A nanobody against a carrier domain from Teredinibacter turnerae

Our starting design is a nanobody set against a largely helical face of a carrier domain-containing protein from Teredinibacter turnerae. Structures and outcomes here are all computed, and no affinity has been measured. Residues are numbered sequentially along each chain.

The target: MDRQLVLNALVKAIKDVSPYAREEMEGWDEHRLENAYLVDLGVSSIDYCQIANIVMEQLDVHCSIDVFVQANNIRDIVTLFCSLNFPHSHKMSETKSQINF

The starting nanobody: QVKLQQSGGGLVQPGGSLRLSCAASESVPNVEAEGWYRQAPGNQRELVATILSSGKAIYADSVKGRFTISRDNAKNTVYLQMNNLEPGDTAVYYCNLLILEGSTYVETYWGQGTQVTVSS

The predicted pose of the binder on its target:
């Protein structure tokens, strides 16, 4: 799993879902970014769910909301998504076609 | 290369306890996570518990309050304490180790697997 790809996907999802977080993160270096907590960026519980769904779809990984919310800074969330990348034969989403490769 | 050696497991009655161990053959730098996964027949491998490099432990909802992941850094060993076992916990359990290679790529190493059977 490309760690930078995971980080970029997460940061983009946060900025797309939360205009406040987008403004707060302006000009941050990677160190400051990775140590940030989503609650300190004003990310609500509803935003959490939306961000998680965007990232899981983009990265083709599966993570229940109950697992996702246990990781609450950007570094831990990136590491969690990297840990979930393992082979499986099925995607469980009913709202999008499974692309078999 | 690092190798992961699992021990523990076996047959236990419902309500019983087991402790799984996963010993790394050497200390490795840049560990991002260490975790436990399980696979029952006919199912996909699923997360049970993981310890992130921050020290944060994360659990699947189905095992919260019953299972505890822990690490002994001196022994390069991660443990899974499983209490109040249920027949639904029957599976092959795998440990893994995630290492950041170079600054961008995460490599995953797996243990050999150990069977846990909770008999009714």
């Amino acid at each position: 799993m490309d760690r930078q790809l995971v980080l970029n996907a997460l940061v983009k999802a946060i900025k797309d879902v939360s205009p406040y977080a987008r403004e707060e993160m302006e000009g941050w270096d990677e160190h400051r970014l990775e140590n940030a907590y989503l609650v300190d960026l004003g990310v609500s519980s509803i935003d959490y769910c939306q961000i998680a769904n965007i990232v899981m779809e983009q990265l083709d990984v599966h993570c229940s909301i109950d697992v996702f919310v246990q990781a609450n800074n950007i570094r831990d969330i990136v590491t969690l998504f990297c840990s979930l990348n393992f082979p499986h034969s099925h995607k469980m989403s009913e709202t999008k076609s499974q692309i078999n490769f | 290369q690092v190798k992961l050696q699992q021990s523990g497991g076996g047959l236990v009655q419902p309500g019983g306890s087991l402790r799984l161990s996963c010993a790394a053959s050497e200390s490795v730098p840049n560990v991002e996570a260490e975790g436990w996964y399980r696979q029952a027949p006919g199912n996909q491998r699923e997360l049970v518990a993981t310890i992130l490099s921050s020290g944060k432990a994360i659990y699947a909802d189905s095992v919260k309050g019953r299972f505890t992941i822990s690490r002994d850094n001196a022994k390069n060993t991660v443990y899974l304490q499983m209490n109040n076992l249920e027949p639904g916990d029957t599976a092959v359990y795998y440990c893994n180790l995630l290492i950041l290679e170079g600054s961008t790529y995460v490599e995953t190493y797996w243990g050999q697997g150990t069977q846990v059977t909770v008999s009714s």

The binder's CDR2 lies across the target from V67 to L80, while E32 in CDR1 forms salt bridges with target R3 and R75. CDR3 pairs backbone to backbone with target M1 and R3 and rests against C82 and S83. Framework residues Y37, R45 and W110 gather around target F86. We compare each candidate with the parent, the best design so far.

Taken alone, the S54P/I58P variant is predicted to bind about as tightly as the parent, which we keep. Position 54 gives up its hydrogen bond to target D76. Where I58 touched target V67, Q70, A71 and L80, proline reaches only Q70. New contacts from binder E32 and L52 may compensate.

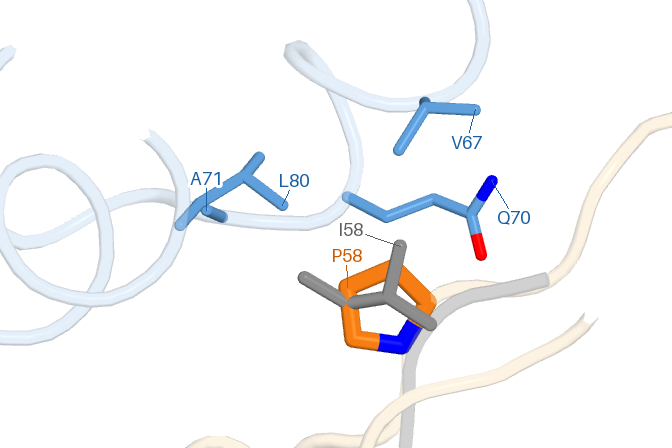
I58P beside target V67, Q70, A71 and L80, with the old side chain gray, the new one orange and the target's residues blue. Each close-up shows one of several predicted models, with close polar atoms joined by dashes; the description keeps to bonds found in a majority of the models.

In the S53G/L98H variant, predicted recognition of the target is poorer. S53 only grazed target R75, so glycine has little contact to lose. L98 lay against target C82 and S83, but histidine keeps only S83, and the binder shifts. A polar ring may fit here less well.

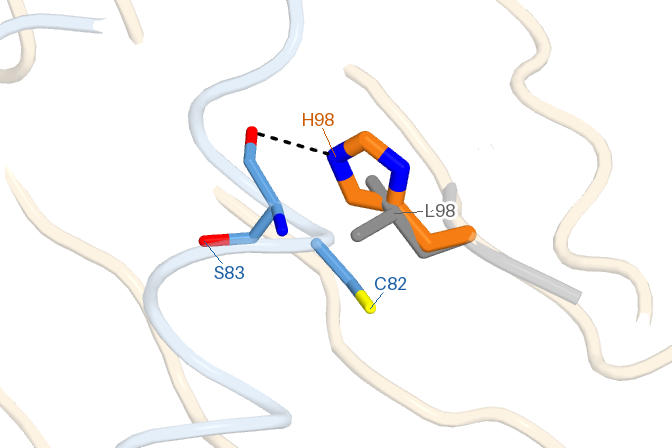
L98H near target C82 and S83, with the old binder laid onto the new pose.

Here's my read on L52Y/K56R/Y59S: a predicted loss in affinity. Tyrosine adds a hydrogen bond to the backbone of target D76, arginine adds a salt bridge to D76, and serine keeps the backbone bond to target Q70. Binder E32 and S54 lose hydrogen bonds, however, so the new polar contacts may simply be replacing old ones.

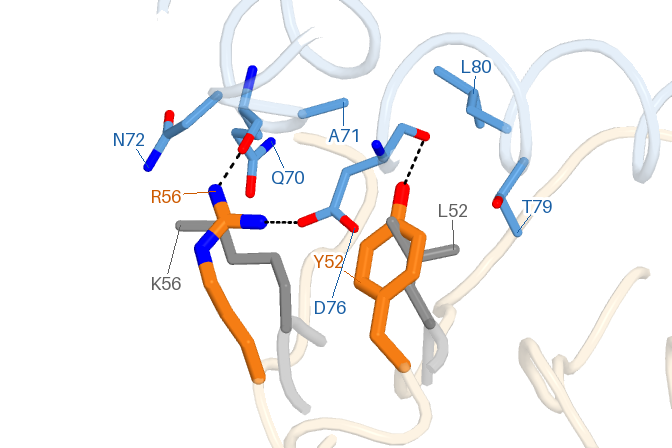
K56R and L52Y among target Q70, A71, N72, D76, T79 and L80.

Now A33T/I58L, which sharply weakens predicted affinity. A33 hardly reached target T79, whereas I58 nestled between target V67 and L80. Leucine branches differently and might fit badly, but no reliable pose emerges to tell us.

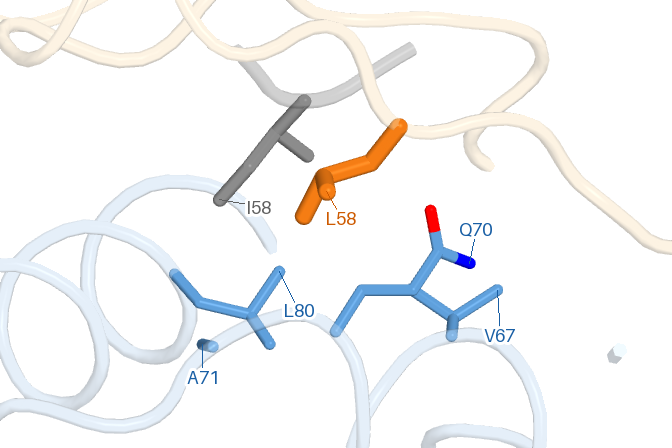
I58L with target V67, Q70, A71 and L80.

The L52Y/L98W variant is expected to bind far less tightly than the parent. Both leucines rested on the target helix running from D76 to S83. Larger rings could crowd it, though the model finds no convincing placement to check.

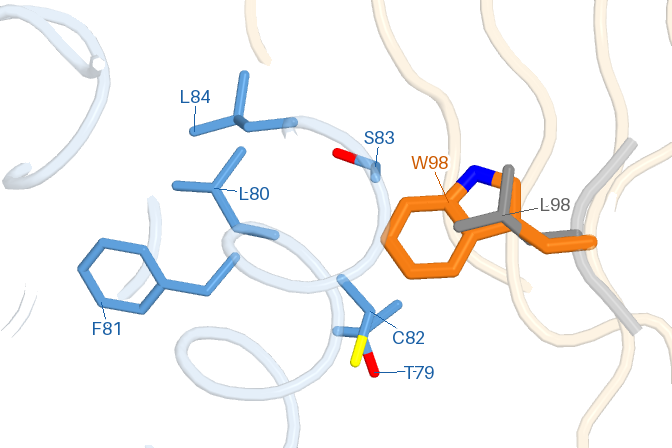
L98W beside target T79 through L84, with the variant laid onto the earlier design's pose.

With I58L/L98Y, predicted recognition is much poorer, again without a dependable pose. The mutations disturb the packing against target V67 and L80 and against C82 and S83, and either could be responsible. Still, every ring tried at binder position 98 has come with a loss.

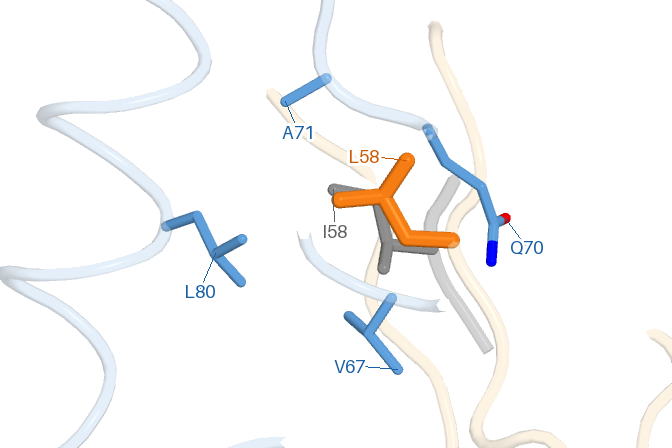
I58L in the neighborhood of target V67, Q70, A71 and L80.

My read on A33L/T104I/V106A is no real difference in predicted affinity, so the parent stays. L33 now leans on target T79 and S83, but the binder shifts and loses some hydrogen bonds. Positions 104 and 106 keep their backbone bonds to target R3 and M1, suggesting that this pairing tolerates different side chains.

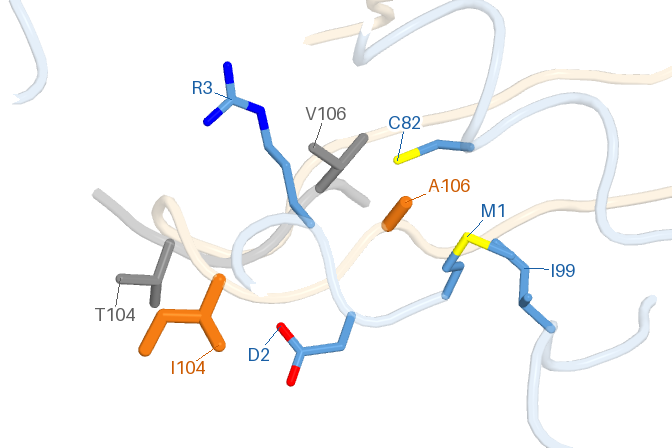
V106A and T104I near target M1, D2, R3, C82 and I99.

Next, L52F/T104Q improves predicted affinity and becomes the parent. Phenylalanine keeps leucine's contacts with target D76 and T79 and extends to A71, while glutamine preserves the backbone pairing with target R3. The pose shifts, and binder K56 finds a hydrogen bond to target N72. A broad nonpolar ring plausibly covers this surface better, although the mutations share the credit.

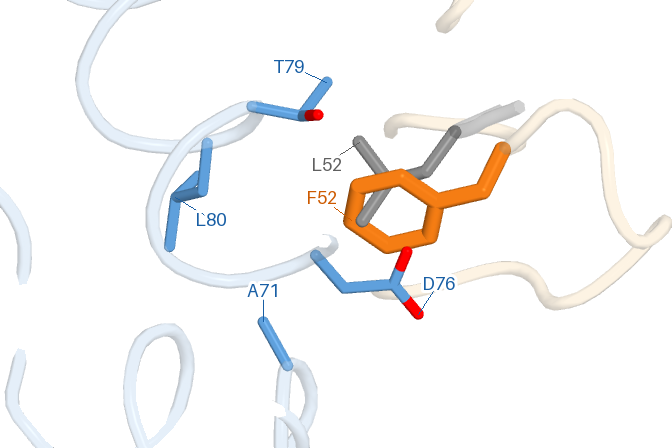
L52F against target A71, D76, T79 and L80.

The L98N/V106S/T108L variant is predicted to bind more tightly still, and we carry it forward. Asparagine trades leucine's packing for hydrogen bonds to target S83 and the backbone of T79, so a compact polar group seems to suit this spot. S106 retains the backbone bond to target M1. L108 reaches target S83 and N85, where threonine had no lasting contact. The pose moves too, and we cannot separate these contributions.

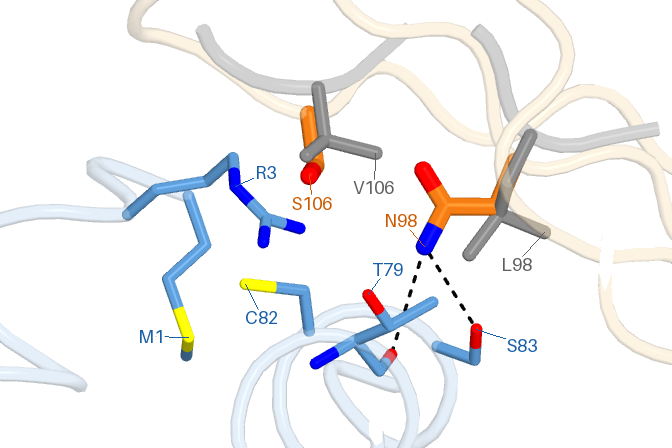
V106S and L98N with target M1, R3, T79, C82 and S83.

In the I58L/S106P variant, predicted recognition is far poorer than in this parent. Leucine gains target V67 and A71 but lets go of L80. Proline, which has no amide hydrogen, loses the backbone bond to target M1. That is a plausible cause, though I58L has also accompanied a large loss each time it appears.

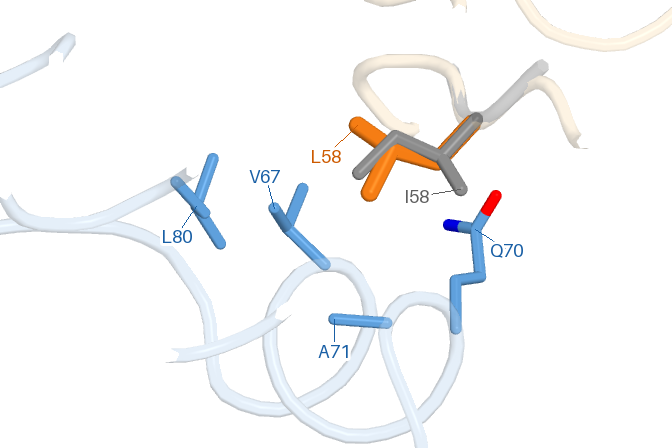
I58L alongside target V67, Q70, A71 and L80.

For T50S/F52M/Y59V, my read is a drop in predicted affinity. Position 50 makes no stable contact either way, and valine keeps the backbone bond to target Q70. Methionine still covers target D76 and T79 and adds L80, but binder K56 loses its hydrogen bonds to target A71 and N72. Perhaps the ring helps hold that lysine in place.

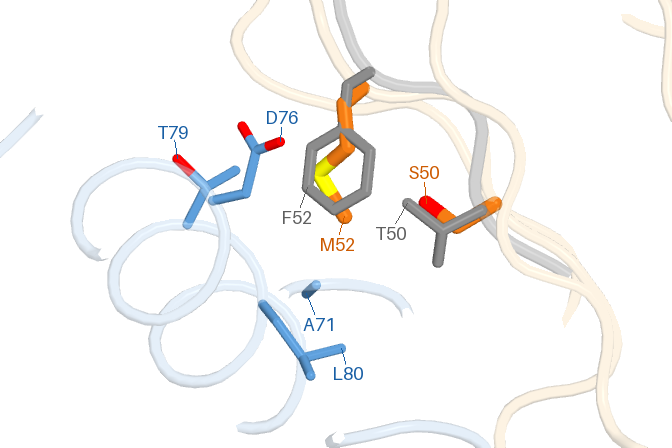
F52M and T50S near target A71, D76, T79 and L80.

Then K56R/Y59D/S106G, which weakens predicted affinity. Arginine preserves lysine's salt bridge to target D76, and aspartate keeps the backbone bond to target Q70. Glycine, however, loses the bond to target M1 and the contact with C82, possibly because it loosens the strand.

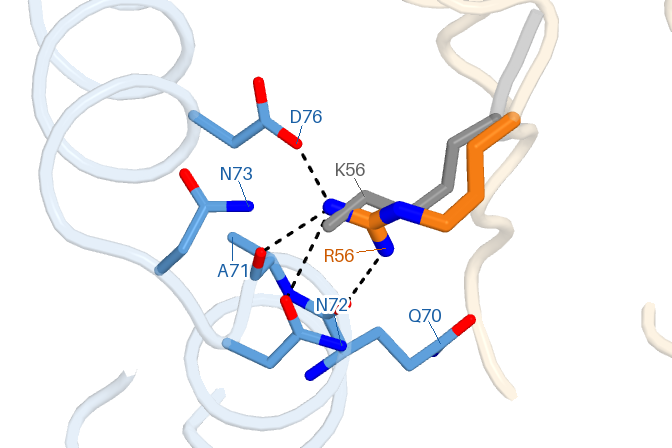
K56R with target Q70, A71, N72, N73 and D76.

The A33D/K56Q variant is expected to bind much less tightly than the parent. Glutamine still hydrogen-bonds to target N72 but, being neutral, forfeits the salt bridge to D76. Aspartate bonds to target S83, yet presses a charge against T79, which alanine only brushed. Either change could be costly.

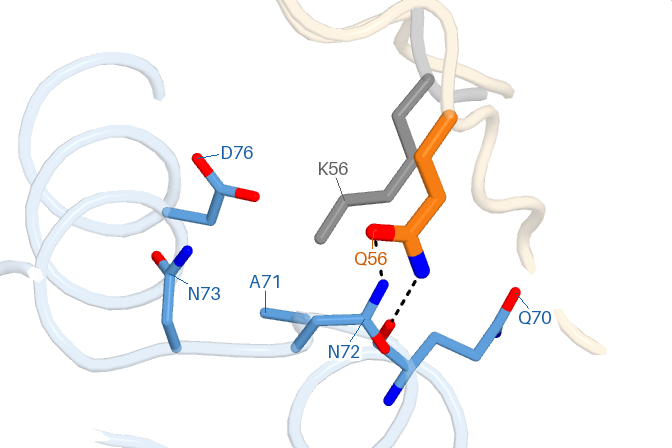
K56Q beside target Q70, A71, N72, N73 and D76.

With Y105M/Y109L, predicted recognition improves, and this candidate becomes the parent. Methionine touches target M1 as well as D2, which tyrosine already reached. Y109 had no settled partner, whereas leucine lies against S97, Q98 and I99 in the target's tail. Added nonpolar contact with both ends of the target chain may explain the gain.

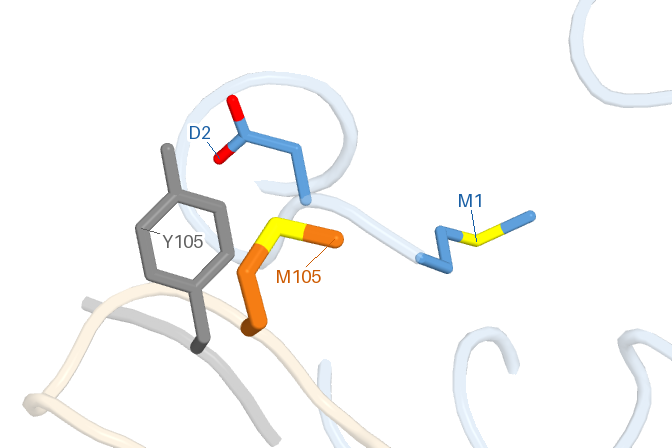
Y105M next to target M1 and D2.

My read on F52D/Q104H/L109S is a large predicted loss, with no trustworthy pose. Aspartate would put a negative charge near target D76, and serine would remove much of the side chain that met the tail. Histidine could in principle keep the backbone pairing with target R3, but all of this is inference.

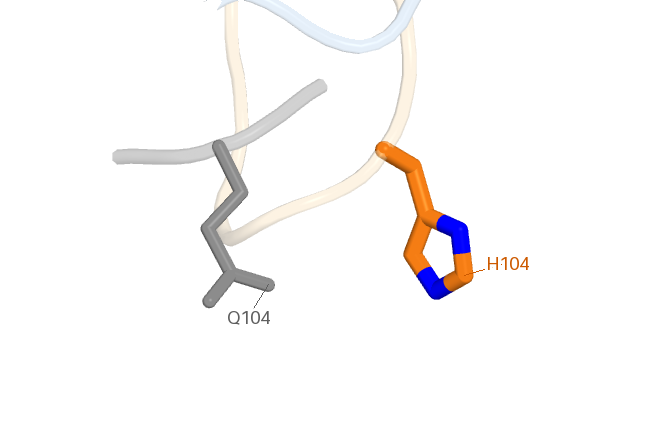
Q104H, with the variant laid onto the earlier design's pose and no target residue close enough to draw.

Now F52L/N98L/L100G, which greatly weakens predicted affinity. L52 keeps target D76 but loses T79. L98 swaps asparagine's hydrogen bonds back for packing, and G100 abandons target R3. The binder shifts, and its K56 again loses target A71 and N72, consistent with a supporting role for phenylalanine.

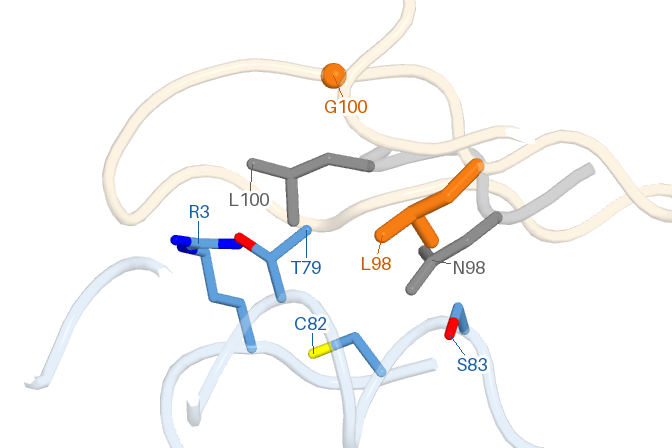
N98L and L100G near target R3, T79, C82 and S83.

The best design overall therefore carries L52F/L98N/T104Q/Y105M/V106S/T108L/Y109L. It is predicted to bind far better than the start, with a confidently modelled interface.

Its sequence: QVKLQQSGGGLVQPGGSLRLSCAASESVPNVEAEGWYRQAPGNQRELVATIFSSGKAIYADSVKGRFTISRDNAKNTVYLQMNNLEPGDTAVYYCNLNILEGSQMSELLWGQGTQVTVSS

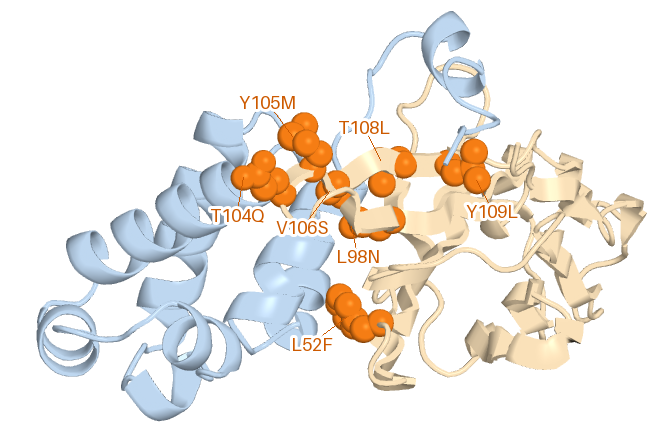
The final complex, target pale blue and binder pale orange, with side chains that differ from the start as orange spheres.

So what does this target want? Bearing in mind that the mutations always came in groups, the predictions favor phenylalanine at binder position 52 over target D76 and T79, lysine at 56 to pair with D76, and isoleucine at 58 against target Q70 and L80. At 98 they favor a compact hydrogen-bonding side chain facing target T79 and S83. Binder positions 104 and 106 tolerate several side chains, provided the backbone stays paired with target R3 and M1. Nonpolar side chains at binder 100, 105, 108 and 109 cover the target's two ends and S83, while the unchanged framework holds target F86.

The predictions argue against rings at binder 98, leucine at 58, proline or glycine at 106, acidic residues at 33 or 52, and losing the positive charge at 56.